The target was a DUF2171 domain-containing protein, with this sequence: MEEKIDRNDVIKKEARGLDDYDLGEVQEVDDKYVITKKGVVDKDRFYIPREKAIRFDEDKLWFDVSKDEAKAYKRD

The starting binder was a nanobody of 115 residues: QLQLVESGGGLVQAGGSMRLSCAASRNIRTFLVGWHRQAPGKQRELVAKILLGLPYEADSVKGRFTISRDNTKNTVYLQMNSLKVEDTAVYYCAATSARPPETYWGQGTQVTVSS

Predicted starting complex, target first:
């Protein structure tokens, strides 16, 4: 029996890009994106393609996303 | 210290299906696990990878191959459909830990697709 991994495992984890660039905190995961929120009072949301995730260590989820690429994934 | 054992390879007719398994000797829930393949005379290439519930399949196999995992069995699968002769290769399972990042490889399983 195959069991799908629980998407909730990454919720509230830190999101980081290349060179440890801060992508905020994971808020939700859907079929296409990992959605993060950066800042205390801010409105910066990043819609990062799920396939960009490359490493997870229980605290942080890292993405193969540069600072420049992150700008393209930003949505308000 | 981590052993990966691939199984499920063999001979299959073009258009057919086959499922590969990669059984790990211990829990790999947080590892990035991938399937790579190497055809004779070619470089090893990534076919698919999965991290938690976040799968990816390379463009050359997208729509035909699906990576999945069963954490209760410490096993990762590659379902291969609509197989083509060019899919013929030795398929390797690889798992990369988070801290420190270390990559472990299996011995490989031969997949041969006949026309």
């Amino acid at each position: 029996m195959e069991e799908k991994i629980d998407r909730n495992d990454v919720i509230k984890k830190e999101a980081r890009g290349l060179d440890d660039y801060d992508l905020g905190e994971v808020q939700e995961v859907d079929d296409k994106y990992v959605i993060t929120k950066k800042g205390v009072v801010d409105k910066d949301r990043f819609y990062i393609p799920r396939e960009k995730a490359i490493r997870f260590d229980e605290d942080k989820l890292w993405f193969d996303v540069s600072k420049d690429e992150a700008k393209a994934y930003k949505r308000d | 210290q981590l052993q990966l054992v691939e199984s499920g390879g063999g001979l299959v007719q073009a258009g057919g299906s086959m499922r590969l398994s990669c059984a790990a000797s211990r829990n790999i829930r947080t590892f990035l696990v991938g399937w790579h393949r190497q055809a004779p005379g070619k470089q090893r290439e990534l076919v698919a990878k999965i991290l938690l519930g976040l799968p990816y399949e390379a463009d050359s196999v997208k729509g035909r191959f699906t990576i999945s995992r069963d954490n209760t069995k410490n096993t990762v699968y590659l379902q291969m459909n609509s197989l083509k002769v060019e899919d013929t290769a030795v398929y390797y399972c690889a798992a990369t830990s988070a801290r420190p990042p270390e990559t472990y490889w299996g011995q490989g399983t031969q997949v041969t697709v006949s026309s």

The site centred on the target's stretch from Arg50 to Glu58, which ran from a helix through a strand into a loop. It offered hydrophobic residues, Ala53, Ile54 and Phe56, together with Val10, Val29, Val34 and Leu61 from elsewhere in the chain. Its charged residues included Asp9, Arg50, Glu51, Asp57 and Glu58.

The starting nanobody reached this surface with all three of its binding loops, CDR1, CDR2 and CDR3, while its framework touched target Glu2. Numbering here is sequential along each chain and follows no antibody scheme. All the structures and binding outcomes were computational estimates, and none was measured.

## Round 1: Arg29

The first replacement, arginine 29 to asparagine in CDR1, was predicted to impair binding. The arginine had formed salt bridges with target Asp9 and Glu58, and with asparagine the nanobody could not be placed reliably. A short, neutral side chain probably lacked the reach and charge to engage those acids. The starting design remained the incumbent, the best so far.

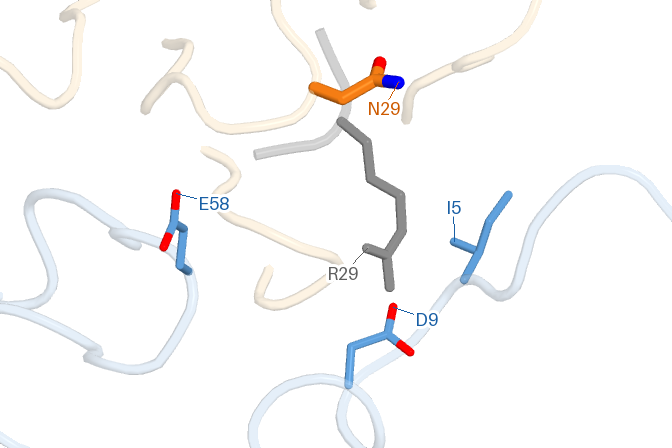
Arginine 29 to asparagine, with the old side chain in gray, the new one in orange, and target Ile5, Asp9 and Glu58 in blue. Each close-up shows one of several predicted models, with close polar atoms joined by dashes; the discussion ignores those that don't recur across predictions.

## Round 2: Pro55

Changing proline 55 to alanine in CDR2 gave a design superior by the score, which became the incumbent. Proline had rested against target Arg50, whereas alanine only grazed it. Next door, binder Leu54 left Arg50 and picked up target Val29 and Leu61. Removing proline's constraint may have let that leucine settle among more hydrophobic partners.

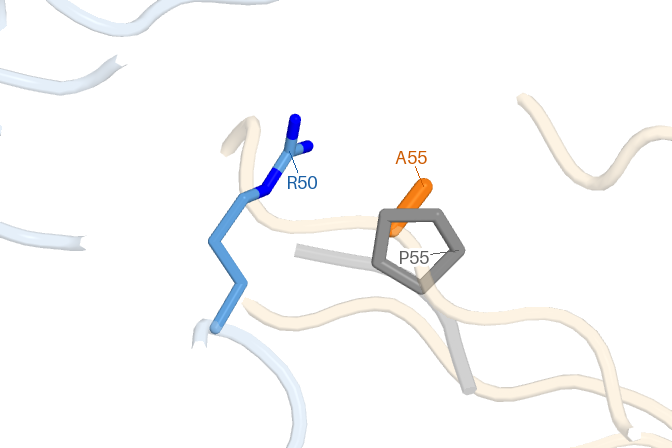
Proline 55 to alanine, beside target Arg50.

## Round 3: Thr30

Threonine 30 to tryptophan, in CDR1, was inferior by the score and was dropped. Threonine had lain against target Phe56, but the variant had no dependable docked structure. The large indole ring may have needed more room than this spot offered.

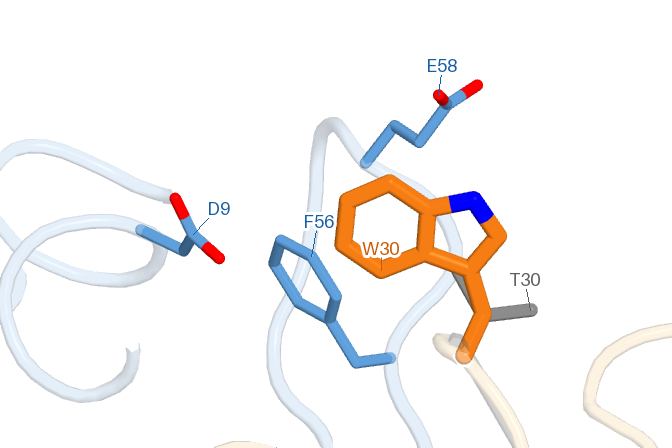
Threonine 30 to tryptophan, with target Asp9, Phe56 and Glu58.

## Round 4: Leu54

In CDR2, leucine 54 to aspartate was predicted to impair binding severely, so the incumbent stood. Leucine had nestled among target Val29, Val34 and Leu61, and with aspartate no convincing complex emerged. The likely cost was stripping water from a carboxylate where hydrophobic neighbours could offer it nothing in return.

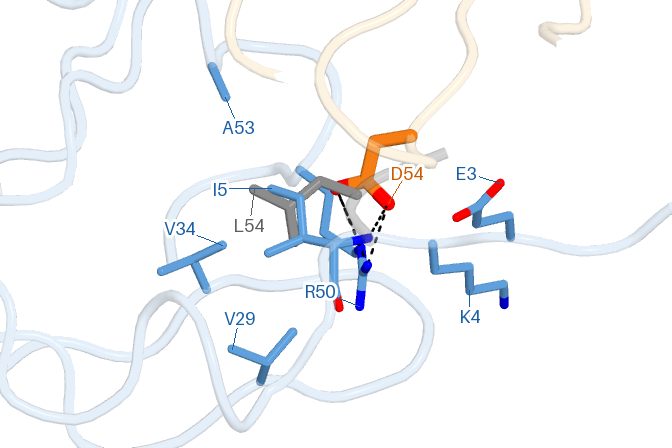
Leucine 54 to aspartate, with target residues including Val29, Val34, Arg50 and Ala53.

## Round 5: Ala98

Alanine 98 to proline, in CDR3, was predicted to improve binding and was carried forward. In the incumbent, alanine had only brushed target Arg55 and Phe56, while proline sat against Asp57. Binder Arg99 gained a salt bridge to target Glu58 as binder Arg29 lost its own, and binder Leu51 lost contact with target Phe56. The benefit may have come from this wider rearrangement.

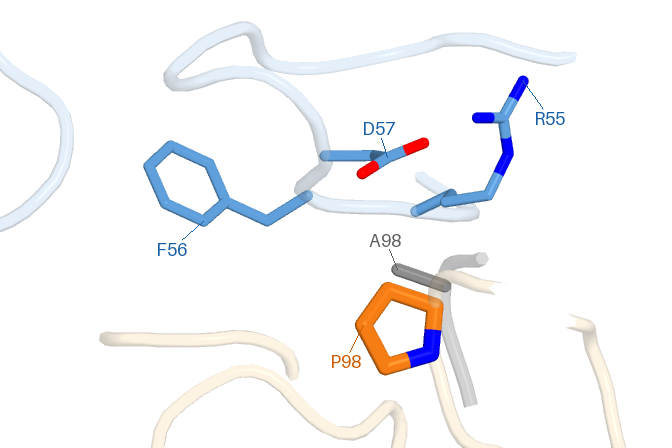
Alanine 98 to proline, near target Arg55, Phe56 and Asp57.

## Round 6: Tyr56

The next replacement, tyrosine 56 to phenylalanine in CDR2, was superior by the score and joined the incumbent. Both rings leaned on target Glu51, so the contacts did not explain the gain. The hydroxyl group appeared to be dispensable. From here on, binder and target each had a Phe56.

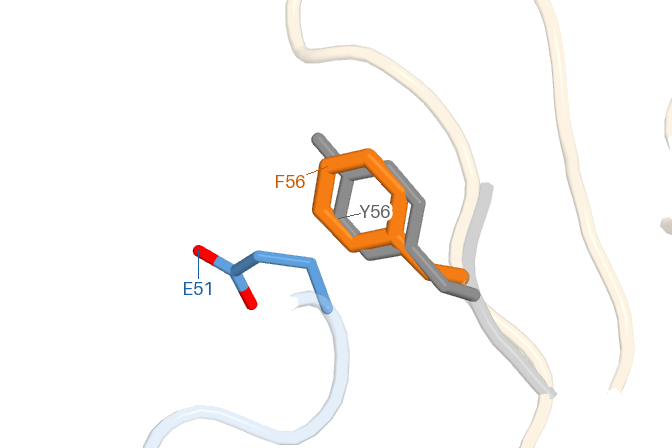
Tyrosine 56 to phenylalanine, beside target Glu51.

## Round 7: Pro98

Proline 98 to glycine left predicted binding about the same, and the incumbent kept its proline. The contact with target Asp57 gave way to a faint touch on Arg55, and binder Arg99 lost its packing and salt bridge with Asp57. Since flexible glycine did about as well, neither proline's rigidity nor those contacts seemed enough to explain the earlier gain over alanine.

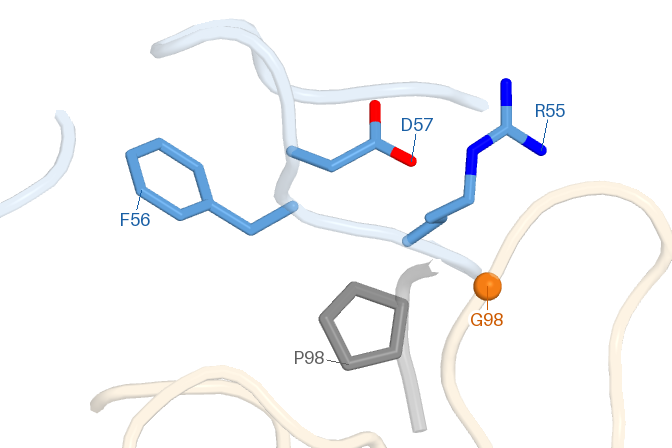
Proline 98 to glycine, near target Arg55, Phe56 and Asp57.

## Round 8: Arg99

Changing arginine 99 to serine in CDR3 made little difference by the score, and it was not adopted. Arginine had formed salt bridges with target Asp57 and Glu58, while serine scarcely reached Asp57. Salt bridges at a surface often bring little net benefit because water solvates the separated charges well, which may have been the case here.

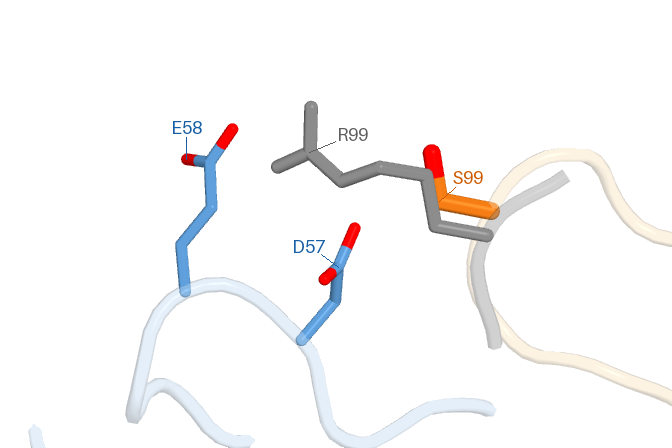
Arginine 99 to serine, with target Asp57 and Glu58.

## Round 9: Leu32

Leucine 32 to isoleucine, in CDR1, was predicted to impair binding and was set aside. Leucine had pressed against target Ile54, but isoleucine made only glancing contact with Ala53 and Ile54. The two side chains are isomers, which pointed to shape: branching closer to the backbone probably spoiled the fit.

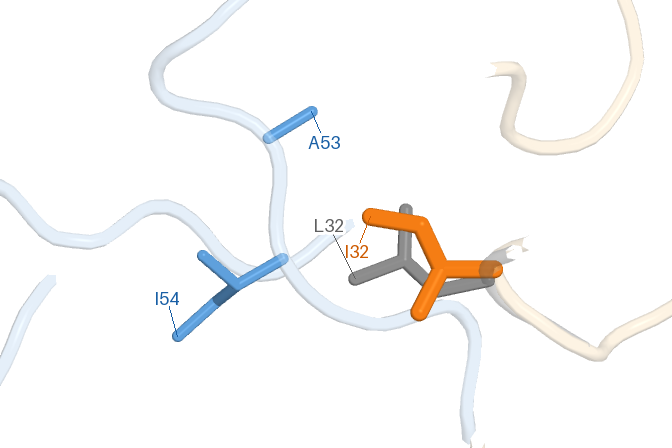
Leucine 32 to isoleucine, beside target Ala53 and Ile54.

## Round 10: Leu51

With leucine 51 to phenylalanine in CDR2, the design was far inferior to the incumbent by the score. Leucine had lain along target Ala53, Ile54 and Arg55, and the variant's position on the target was uncertain. A larger, rigid ring probably could not fit there, however hydrophobic it was. Leucine stayed.

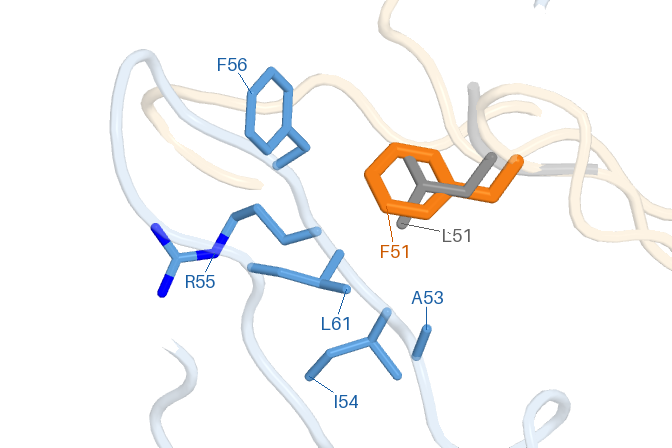
Leucine 51 to phenylalanine, with target Ala53, Ile54, Arg55, Phe56 and Leu61.

## Round 11: Glu102

Glutamate 102 to leucine, in CDR3, came out roughly level with the incumbent by the score and was not kept. Neither side chain made a consistent contact with the target. That was presumably why even exchanging a charge for a hydrophobic group mattered so little.

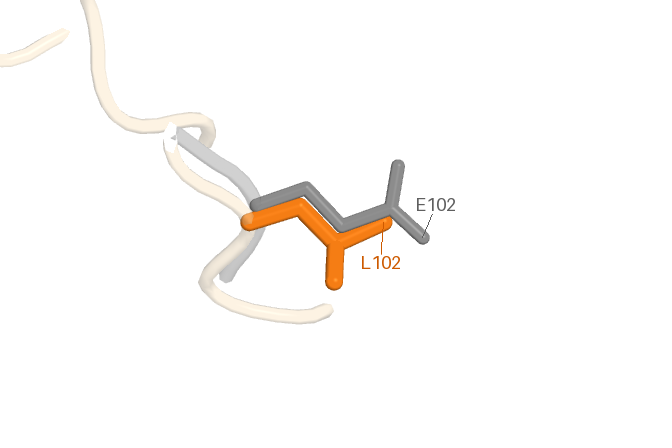
Glutamate 102 to leucine, with no target residue close enough to be drawn.

## Round 12: Leu51

Leucine 51 to tryptophan was predicted to impair binding greatly, leaving the incumbent in place. Where leucine had fitted against target Ala53, Ile54 and Arg55, tryptophan yielded no trustworthy arrangement of the two proteins. Together with the phenylalanine result, this suggested a space too tight for aromatic bulk.

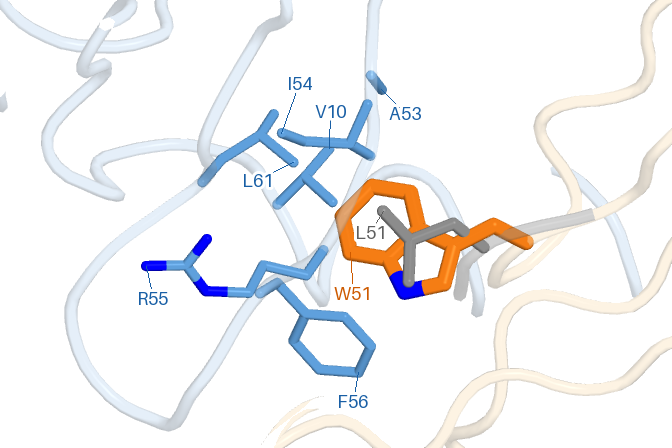
Leucine 51 to tryptophan, with target Val10, Ala53, Ile54, Arg55, Phe56 and Leu61.

## Round 13: Gly53

In CDR2, glycine 53 to serine was predicted to improve binding, and this design became the incumbent. Glycine had made a backbone hydrogen bond to target Arg50. Serine bonded instead to target Asp9, through both backbone and side chain, and binder Leu51 gained contact with target Leu61. A small hydroxyl is a good partner for a carboxylate, and this pairing may have seated the loop more closely.

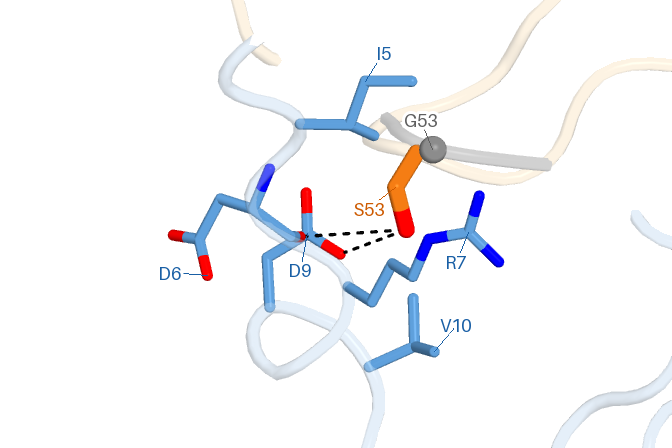
Glycine 53 to serine, with target Ile5, Asp6, Arg7, Asp9 and Val10.

## Round 14: Thr30

Threonine 30 to asparagine proved inferior by the score, so threonine was retained. Both residues lay against target Phe56, and the contacts alone did not account for the loss. Given that tryptophan had also fared worse, threonine's compact shape and methyl group may have suited that ring better than either an amide or a bulky aromatic.

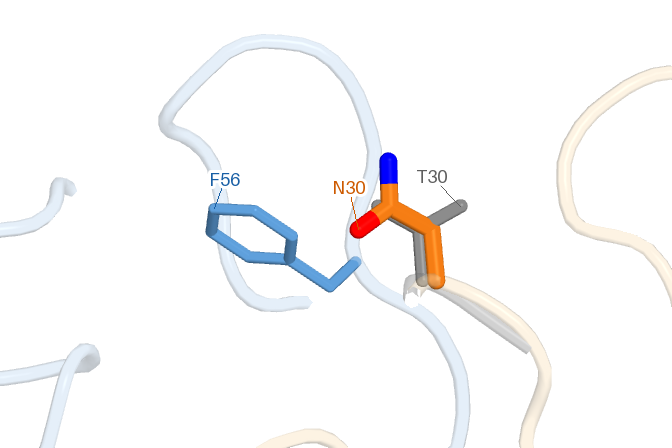
Threonine 30 to asparagine, beside target Phe56.

## Round 15: Leu51

Leucine 51 to phenylalanine was tried again, now alongside binder Ser53, and was predicted to impair binding sharply. In this incumbent, leucine touched target Ala53, Ile54, Arg55, Phe56 and Leu61. With the ring in its place, the complex again could not be modelled with confidence. The serine had apparently opened no extra room, and leucine remained.

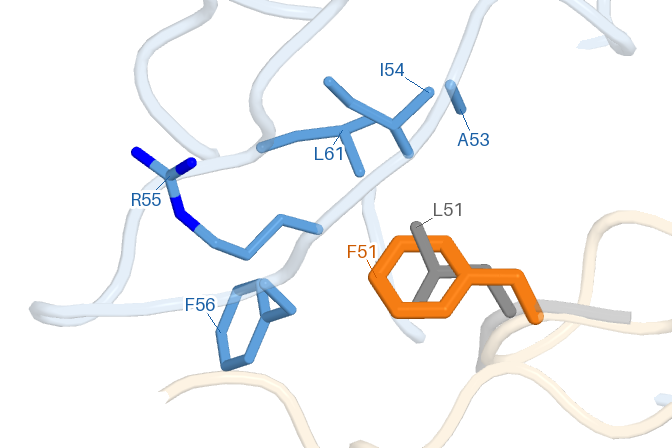
Leucine 51 to phenylalanine, among target Ala53, Ile54, Arg55, Phe56 and Leu61.

## Round 16: Binder Phe56

The replacement of phenylalanine 56 to leucine was far inferior by the score and was discarded. Leucine still met target Glu51, but contacts shifted elsewhere in the loop. Binder Leu51 lost target Leu61, and binder Ala55 lost its backbone hydrogen bond to target Arg50, while binder Ser53 gained one to that arginine. The flat ring may have helped hold CDR2 in position in a way leucine could not.

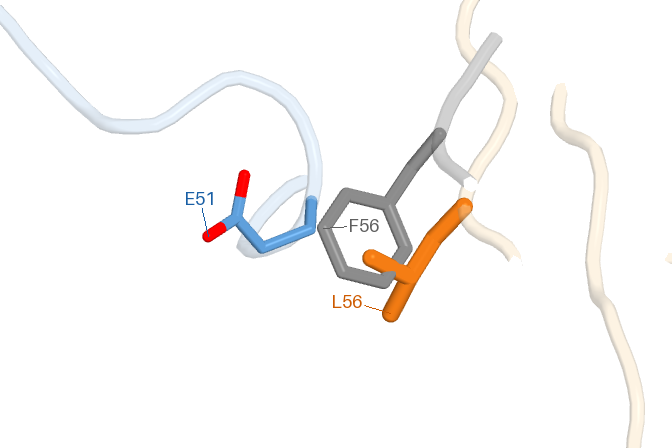
Binder phenylalanine 56 to leucine, beside target Glu51.

## Round 17: Arg99

Arginine 99 to tyrosine was predicted to impair binding, and the incumbent held. The salt bridges to target Asp57 and Glu58 disappeared, and tyrosine found no lasting contact of its own. Serine had given up the same bridges without clear cost, so lost charge was an insufficient explanation. The bulky ring may have been awkward for the loop to accommodate.

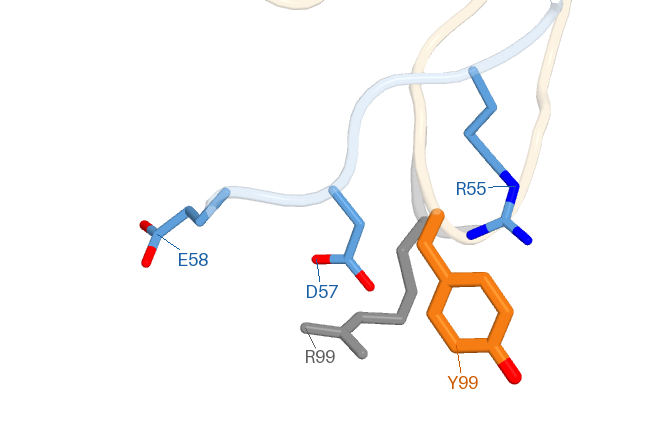
Arginine 99 to tyrosine, with target Arg55, Asp57 and Glu58.

## Round 18: Binder Phe56

Changing phenylalanine 56 to arginine gave a design far inferior by the score, and phenylalanine was kept. Arginine lay against target Glu51 as the ring had, but formed no salt bridge despite the opposite charges. Binder Leu51 lost target Leu61, and binder Leu52 lost target Asp9. As with leucine, removing the ring seemed to unsettle other parts of CDR2.

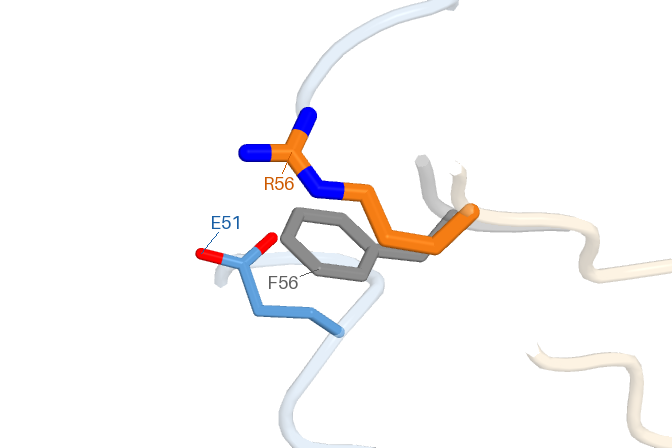
Binder phenylalanine 56 to arginine, beside target Glu51.

## The resulting design

The best design overall was the incumbent from round 13: QLQLVESGGGLVQAGGSMRLSCAASRNIRTFLVGWHRQAPGKQRELVAKILLSLAFEADSVKGRFTISRDNTKNTVYLQMNSLKVEDTAVYYCAATSPRPPETYWGQGTQVTVSS

It carried four replacements: proline 55 to alanine, alanine 98 to proline, tyrosine 56 to phenylalanine and glycine 53 to serine. It was far superior to the starting nanobody by the score, although its interface was predicted with only moderate confidence.

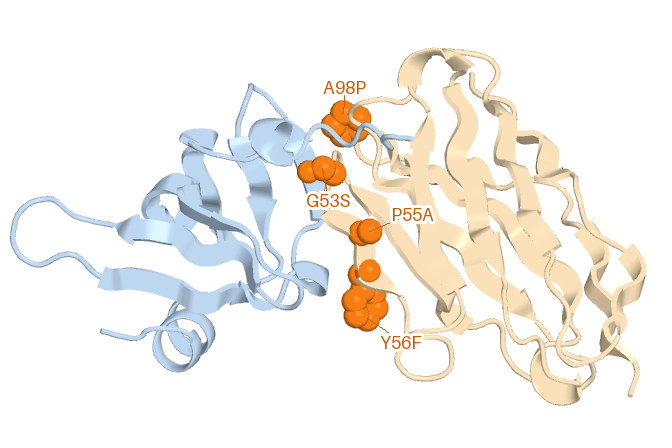
The whole final complex, with the target in pale blue, the binder in pale orange, and the side chains that differ from the start as orange spheres.

## What this target wanted

The predictions favored an interface carried mainly by CDR2, with leucines on the target's hydrophobic surface. Binder Leu51 covered target Ala53 through Phe56 and Leu61, and binder Leu54 reached target Val10, Val29, Val34 and Leu61. Binder Leu52 also lay on this surface, and binder Lys49 hydrogen bonded to the backbone of target Glu51, but neither was varied.

Around those leucines, the predictions favored serine at binder position 53 to hydrogen bond with target Asp9, alanine over proline at 55 beside target Arg50, and phenylalanine at 56 against target Glu51. In CDR1 they preferred compact threonine at 30 on target Phe56, and leucine at 32 on target Ile54. Arginine was preferred to asparagine at 29 early on, although its salt bridges were absent from the final interface.

CDR3 was more forgiving. Proline or glycine served at 98, arginine or serine at 99, and glutamate or leucine at 102.

The predictions argued most strongly against aromatic bulk at binder position 51, a negative charge at 54, and giving up the ring at 56 for leucine or arginine. They also disfavored tryptophan or asparagine at 30, isoleucine at 32 and tyrosine at 99. Overall, they favored closely fitted hydrophobic side chains in CDR2, supported by well-placed hydrogen bonds, and depended much less on the salt bridges from CDR3.